User: The target is glutaredoxin-3 from Enterobacterales, a small redox protein, and the binder is an antibody Fv. Where do they meet?

Target sequence: MANIEIYTKATCPFCHRAKALLNSKGAAFSEIAIDGDNVKREAMIARSGRTTVPQIFIDGPTYWRL

Starting design: VH: QVQLVQSGAEVKKPGSSVKVSCKASGYTFTNSAINWVRQAPGQGLEYLGIIAALSGLTNYNEKFKGRVTITADKSTSTAYMELSSLRSEDTAVYYCARIYDDDDYPDGAFDVWGQGTMVTVSS VL: DVVMTQSPLSLPVTLGQPASISCRSSQSLVDFNGDNELYWFQQRPGQSPRRLIYQASNRDSGVPDRFSGSGSGTDFTLKISRVEAEDVGVYYCMQGIQMPVTFGQGTKLEIK

Here is the predicted structure of the unmutated complex.
Amino acid sequence: MANIEIYTKATCPFCHRAKALLNSKGAAFSEIAIDGDNVKREAMIARSGRTTVPQIFIDGPTYWRL
Amino acid sequence: QVQLVQSGAEVKKPGSSVKVSCKASGYTFTNSAINWVRQAPGQGLEYLGIIAALSGLTNYNEKFKGRVTITADKSTSTAYMELSSLRSEDTAVYYCARIYDDDDYPDGAFDVWGQGTMVTVSS
Amino acid sequence: DVVMTQSPLSLPVTLGQPASISCRSSQSLVDFNGDNELYWFQQRPGQSPRRLIYQASNRDSGVPDRFSGSGSGTDFTLKISRVEAEDVGVYYCMQGIQMPVTFGQGTKLEIK
Repeated sequence: MANIEIYTKATCPFCHRAKALLNSKGAAFSEIAIDGDNVKREAMIARSGRTTVPQIFIDGPTYWRL
Repeated sequence: QVQLVQSGAEVKKPGSSVKVSCKASGYTFTNSAINWVRQAPGQGLEYLGIIAALSGLTNYNEKFKGRVTITADKSTSTAYMELSSLRSEDTAVYYCARIYDDDDYPDGAFDVWGQGTMVTVSS
Repeated sequence: DVVMTQSPLSLPVTLGQPASISCRSSQSLVDFNGDNELYWFQQRPGQSPRRLIYQASNRDSGVPDRFSGSGSGTDFTLKISRVEAEDVGVYYCMQGIQMPVTFGQGTKLEIK
């Protein structure tokens, strides 16, 4: 089963819509909230090249590669 | 004023390595990531990779097959890109460019570039 | 990788006339926020690239209003309403949706 990860912020309405979409498809996912956590924010930026949420990764067993 | 200042031009032989520096000033370095991009003479832009300045986490373009290493020194607000096993086709101008994330500056993707560093690889 | 295709690759223009540059991507550049992660850069001869347009249509501070960006999804355009001598250089589009970052081939704008 593919690992689905979503980076979020609490005040992000599109993050809520993205999670709702994944739930509607029955897709399991891990939420990574970056609020007040610079390490998680930095991981998102390095992994995606972007500073905005949501960022969604669908990958196999390798957590840090897309 | 926000700027990225790179190290000077280099002439290298094939098989050697080069390390280019990119010193940031005028902003909080650890709120940024530094991208590296190169441009061969008369050619377009090619992406090398990124480093998140606070954590040191990196992501490299697979095309460089482990030849590129990007590092950062928070104490000097400087990012480095090292390219090893140099070939003549690595002759290019190497640029650093920032991504900055700040509530007062929400449009910080590739907004500031260094002046470029010419690396010439010749036998 | 997302392939970015620019046309034309060479653009000779008479001073004062409009110019238009096309950029097409191999997949949609729309993020979950509805923003197009498409950027335009200008590279004057002998200089580093300068960002002109971010997120398809937003002009950077200090960029003249004769520059405009438009488009969405996979099809984007940079327009210069009246070309001036200082506009000579190479123009690049860049996608920011997926790593690795990729650029169009460049469009060389020249005054004829």

Advisor: The site centers on a target helix carrying E42 and A46, the following loop from G49 to P54, and a neighboring patch around F14. VH covers the helix, while VL reaches R50 and the patch. All complexes here are computer models, so every binding outcome is predicted rather than measured.

Numbering is sequential along each chain. Binder residues always carry VH or VL, and unlabelled residues belong to the target. Each mutant is built on the best design so far and compared with it.

User: What does VH A33->M + VH A52->N + VH D101->Y + VL E37->W do?

Advisor: It is predicted to weaken binding greatly. In the starting design, VH D101 and VL E37 form salt bridges with R41 and R50, respectively, while VH A52 rests against E42. The mutant cannot be placed reliably on the target, so its contacts offer no explanation.

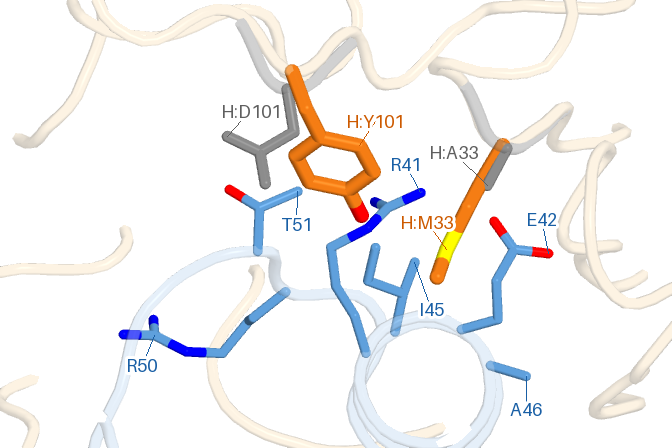
VH D101->Y and VH A33->M are overlaid on the earlier pose, with old side chains gray, new ones orange, and target R41, E42, I45, A46, R50 and T51 blue. These views use one predicted model apiece and draw its polar contacts as dashes; the text counts only contacts that most of the models share.

User: And VH I50->F + VH G56->H?

Advisor: Predicted binding is much weaker. VH I50 originally lies against A46, and VH G56 just grazes E42. Larger rings might crowd the helix, but there is no dependable model of the mutant complex to check this.

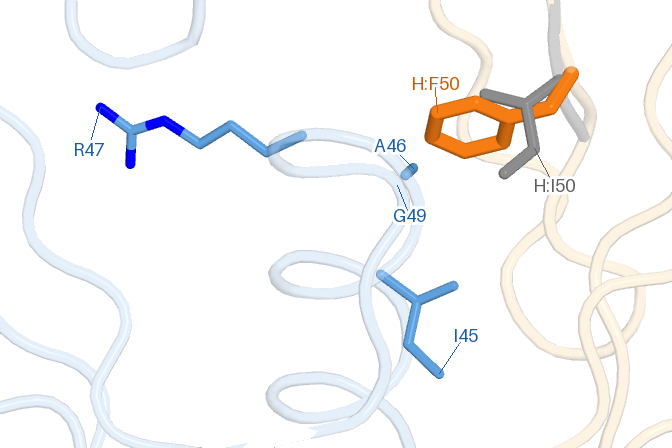
VH I50->F is superimposed on the earlier pose beside target I45, A46, R47 and G49.

User: How about VH S32->T + VH I50->R + VL F32->R + VL N33->H?

Advisor: This set is predicted to weaken binding sharply. Arginines replace VH I50, which meets A46, and VL F32, which nestles against A18, P54 and I56. Charge probably suits these nonpolar surfaces poorly, although the new arrangement is uncertain.

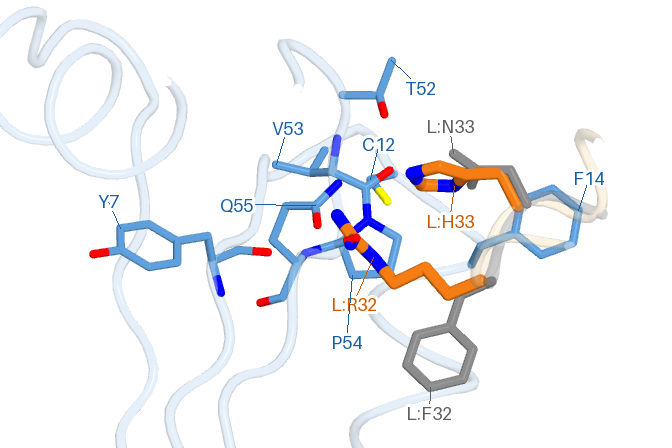
VL F32->R and VL N33->H are mapped onto the earlier pose with target Y7, C12, F14, T52, V53, P54 and Q55.

User: What happens with VH I50->M + VH A53->R + VH L57->Y + VH N59->I?

Advisor: Binding is expected to weaken greatly. VH N59 hydrogen-bonds to the backbone of A46 and R47, which an isoleucine side chain cannot do. That may contribute, but the other substitutions also face this helix, and no trustworthy pose emerges.

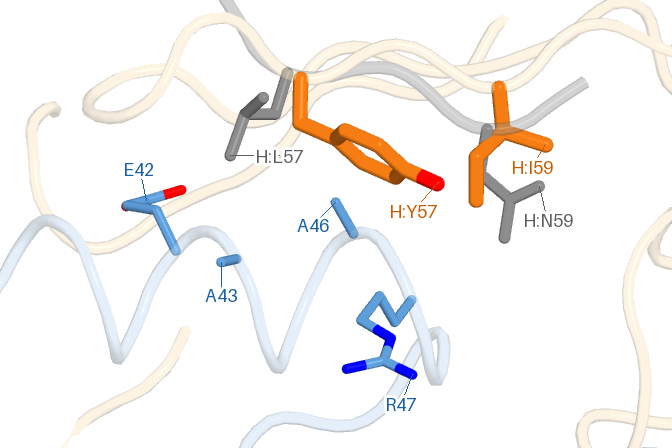
VH L57->Y and VH N59->I appear with target E42, A43, A46 and R47.

User: And VH L57->F + VL G96->W?

Advisor: The pair is predicted to weaken binding severely. VH L57 lies along E42 and A43, while VL G96 only brushes R50. Either ring could be too bulky, though the mutant's placement is too uncertain to tell.

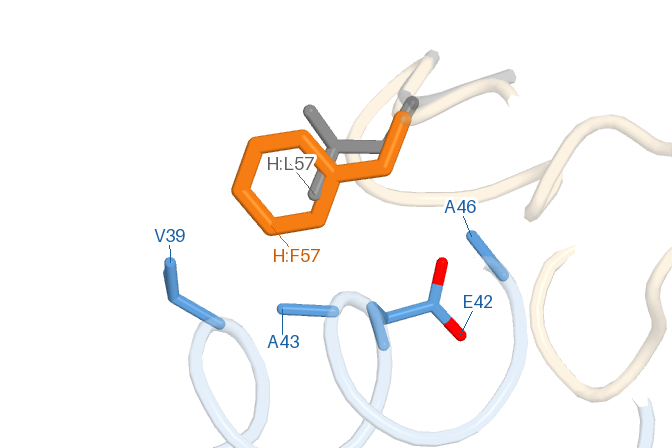
VH L57->F is shown near target V39, E42, A43 and A46.

User: What about VH I99->L?

Advisor: This substitution is predicted to strengthen binding, and it is carried forward. Isoleucine at this CDR-H3 position touches G49, whereas leucine also reaches R50 and T51. The side chains are equal in size, so moving the branch farther from the backbone probably gives a better fit to the target loop.

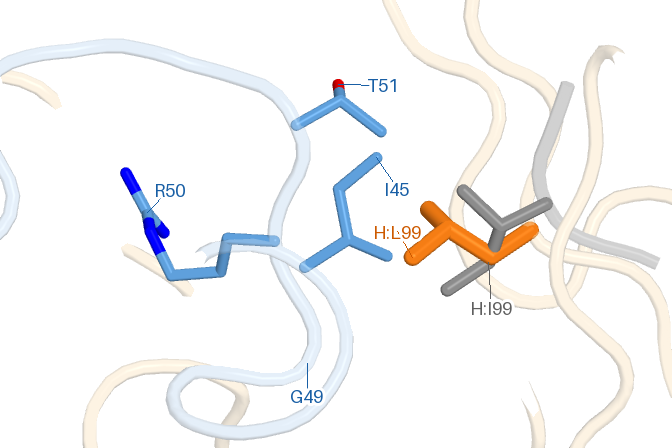
VH I99->L is drawn with target I45, G49, R50 and T51.

User: How does VH S55->Y + VH L57->V + VH N59->Y + VH D101->N fare?

Advisor: Modelled binding weakens greatly. VH Y55 gains contact with N38 and V39 and keeps the backbone hydrogen bond to E42, but loses serine's side-chain bond. The bonds from VH N59 to the target backbone and the salt bridge from VH D101 to R41 also disappear. The added contact apparently cannot repay these polar losses.

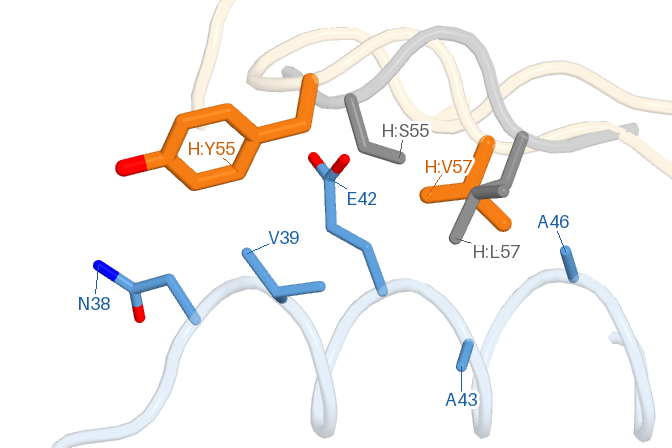
VH L57->V and VH S55->Y appear beside target N38, V39, E42, A43 and A46.

User: And VH T58->F + VH N59->D?

Advisor: These are predicted to weaken binding greatly. VH T58 scarcely reaches A46, while VH N59 bonds to the backbone of A46 and R47. Aspartate lacks asparagine's hydrogen-bond donor, a plausible cost, but there is no reliable complex to confirm it.

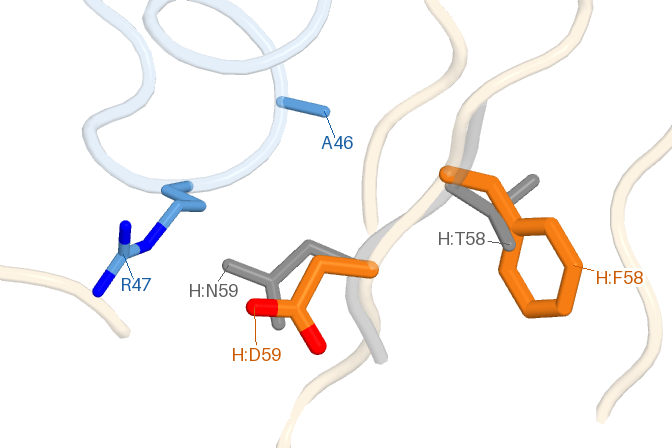
VH N59->D and VH T58->F are shown with target A46 and R47.

User: What comes of VH T30->G + VH A52->N + VH N59->D + VL N33->V?

Advisor: The prediction is far weaker binding. Besides altering VH N59 again, this mutant removes the amide of VL N33, a residue that touches F14 and hydrogen-bonds to the V53 backbone. Losing such anchors may matter, but the new contacts are unresolved.

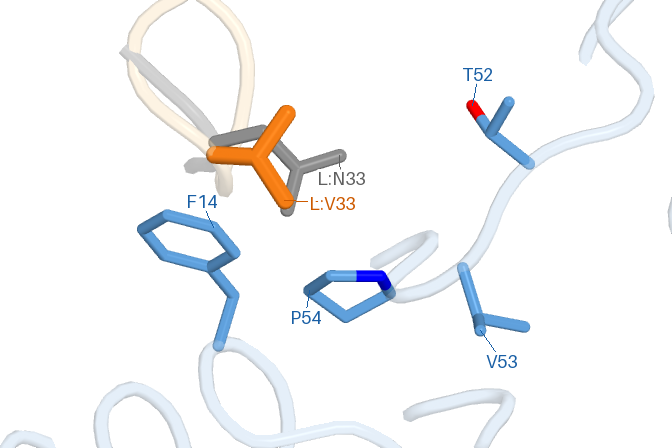
VL N33->V is overlaid on the earlier pose near target F14, T52, V53 and P54.

User: What about VH A33->L + VL N33->H?

Advisor: This pair is predicted to weaken binding. VL H33 preserves the F14 contact and the bond to V53. VH L33 presses against I45 and A46, where alanine hardly reached I45, and VH L99 gains I45 too. However, VH S55 and VH L57 lose packing against E42, and VH L99 loses R50. The extra bulk may shift how VH sits on the helix.

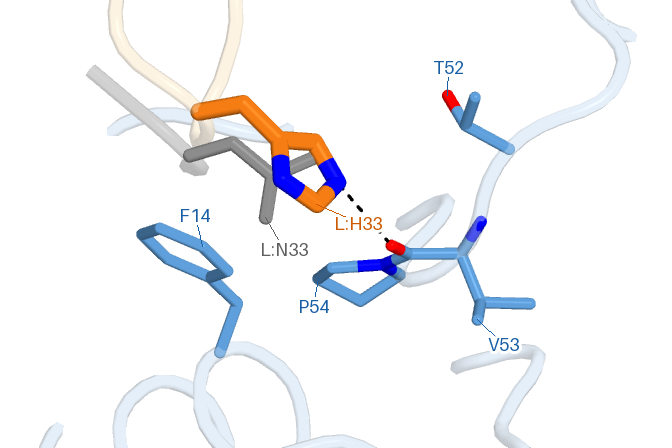
VL N33->H is drawn beside target F14, T52, V53 and P54.

User: And VH S55->T + VH L57->V + VH L99->G + VL F32->T?

Advisor: Binding is predicted to weaken drastically. Glycine removes the VH L99 side chain from G49, R50 and T51, and threonine replaces the VL F32 ring beside A18, P54 and I56. Lost nonpolar contact is a likely cause, though no convincing pose is available.

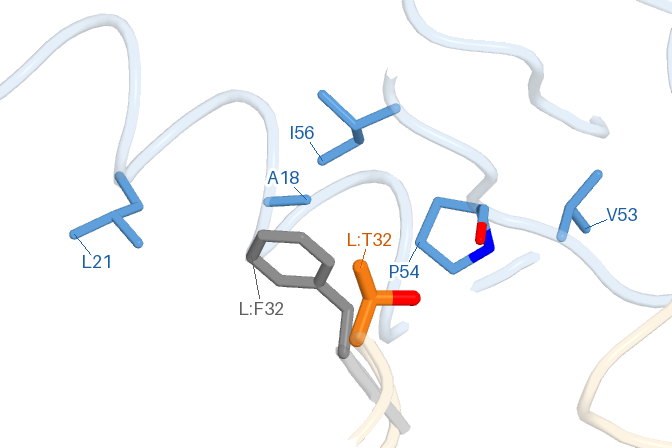
VL F32->T is superimposed on the earlier pose with target A18, L21, V53, P54 and I56.

User: What does VH A109->P + VL E37->Q do?

Advisor: It is predicted to strengthen binding, and both substitutions join the best design so far. VL Q37 still lies against R50, although the salt bridges from VL E37 and VL D31 are gone. VL G96 gains a backbone hydrogen bond to R50, and VH P106 now meets T52.

VH P109 only skims G49, where alanine had no steady contact, so it may act by shaping CDR-H3. The two contributions cannot be separated.

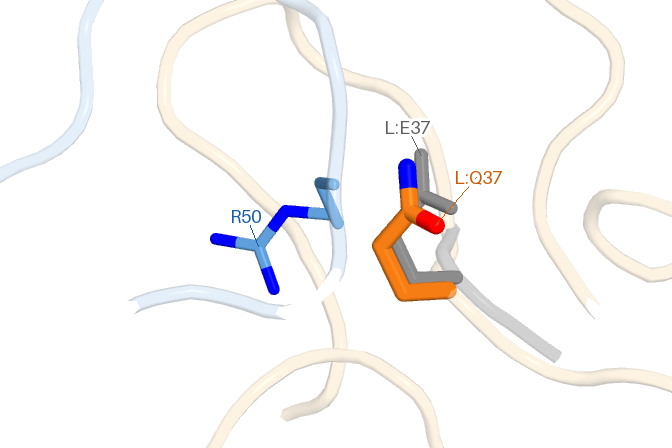
VL E37->Q appears next to target R50.

User: How about VH I50->M + VH A52->W?

Advisor: Computed binding is much weaker. VH I50 and VH A52 sit against A46 and E42, respectively. Tryptophan may not fit in the space alanine occupies, but that is an inference, as the mutant has no well-defined placement.

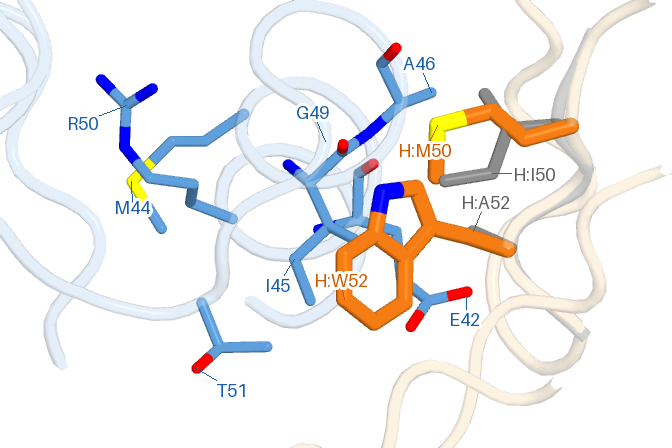
VH A52->W and VH I50->M are mapped onto the earlier pose with target E42, M44, I45, A46, G49, R50 and T51.

User: And VH S55->N + VH D101->W + VL N33->W + VL Q37->D?

Advisor: This combination is predicted to weaken binding greatly. It simultaneously changes the residues bonding to E42, R41 and the V53 backbone, along with a neighbor of R50. The tryptophans may be hard to accommodate, but the model is too uncertain to identify a cause.

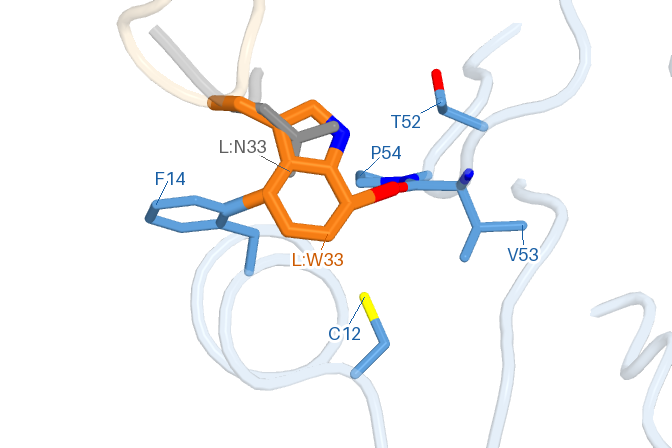
VL N33->W is shown with target C12, F14, T52, V53 and P54.

User: What happens with VH Y100->K?

Advisor: Predicted binding is essentially unchanged, so VH Y100 stays. Tyrosine and lysine both make only glancing contact with T51, suggesting that this side chain contributes little directly. VH D101 comes close to the similarly charged E42, with no evident net cost.

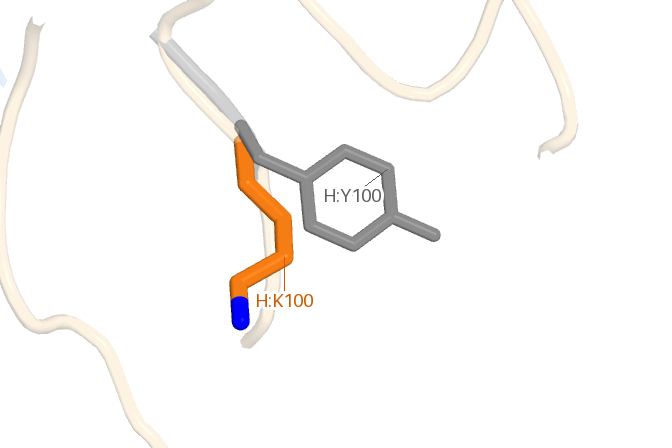
VH Y100->K is shown with no target residue near enough to draw.

User: And VH A52->I + VH D101->Y?

Advisor: Binding is expected to weaken sharply. VH I52 extends alanine's E42 contact to I45 and A46, while VH Y101 trades the R41 salt bridge for packing against R41 and I45, keeping T51. Meanwhile, VH L54 and VH S55 lose their backbone hydrogen bonds to E42, and VH L54 leaves N38. The larger VH I52 may push CDR-H2 out of position.

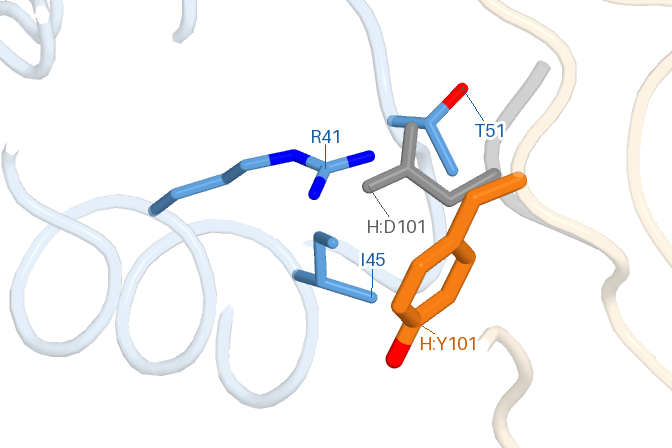
VH D101->Y is drawn with target R41, I45 and T51.

User: What about VH L57->I + VH D101->Y + VL Q37->L + VL I97->L?

Advisor: Together they are predicted to strengthen binding, and all are kept. VH Y101 gives up the R41 salt bridge but hydrogen-bonds to E42 and lies against E42, I45 and T51. VL L97 retains the backbone bond to R50 and adds contact with Y63 and R65. VH I57 and VL L37 keep their predecessors' partners.

Elsewhere, VL Q27 gains R65 and VL F32 gains F14 and R17, while VH L54 loses packing against E42 and VH L99 against G49. Broader coverage may explain the gain, but no substitution can be credited alone. VH D101->Y also occurs in mutants with much weaker predicted binding, so its companions appear to matter.

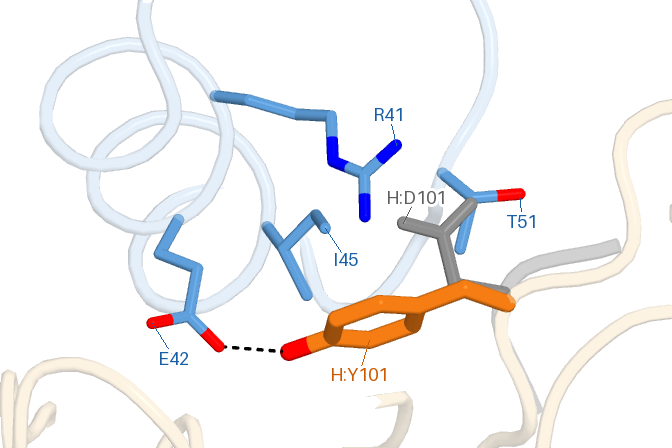
VH D101->Y appears beside target R41, E42, I45 and T51.

User: Which design is best overall?

Advisor: It is the one carrying VH L57->I + VH I99->L + VH D101->Y + VH A109->P + VL E37->L + VL I97->L. It is predicted to bind far more strongly than the start, with a confidently modelled interface.

Its sequence: VH: QVQLVQSGAEVKKPGSSVKVSCKASGYTFTNSAINWVRQAPGQGLEYLGIIAALSGITNYNEKFKGRVTITADKSTSTAYMELSSLRSEDTAVYYCARLYYDDDYPDGPFDVWGQGTMVTVSS VL: DVVMTQSPLSLPVTLGQPASISCRSSQSLVDFNGDNLLYWFQQRPGQSPRRLIYQASNRDSGVPDRFSGSGSGTDFTLKISRVEAEDVGVYYCMQGLQMPVTFGQGTKLEIK

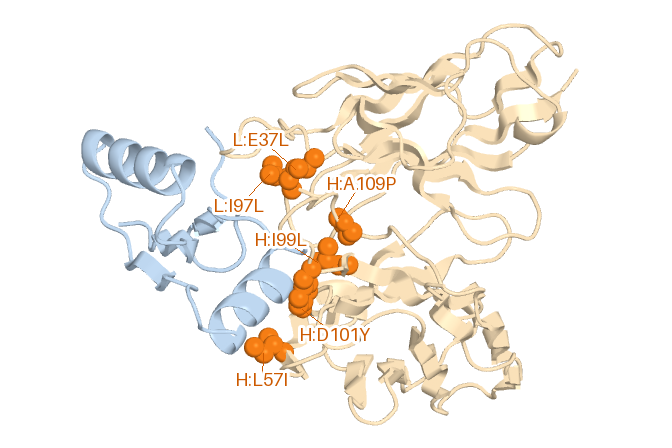
The whole final complex shows the target in pale blue, the binder in pale orange, and side chains that differ from the start as orange spheres.

User: What does this target want from a binder?

Advisor: Along the helix, the predictions favor a close-fitting CDR-H2: small VH A52, aliphatic VH I50 and VH I57, and hydrogen bonds from VH S55 to E42 and from VH N59 to the A46 backbone. Against the target loop they favor leucine at VH 99, the only gain traced to a single substitution.

On the VL side, the favored design has aromatic VL F32 on the patch around F14, A18 and P54, with VL N33 bonding to the V53 backbone. VH Y101, VH P109, VL L37 and VL L97 are supported only in combination, and suggest that close packing and hydrogen bonds can replace salt bridges to R41 and R50.

The predictions disfavor crowding CDR-H2, removing its hydrogen-bonding side chains, and making the nonpolar contacts charged or much smaller, although these warnings all come from mutants with several substitutions.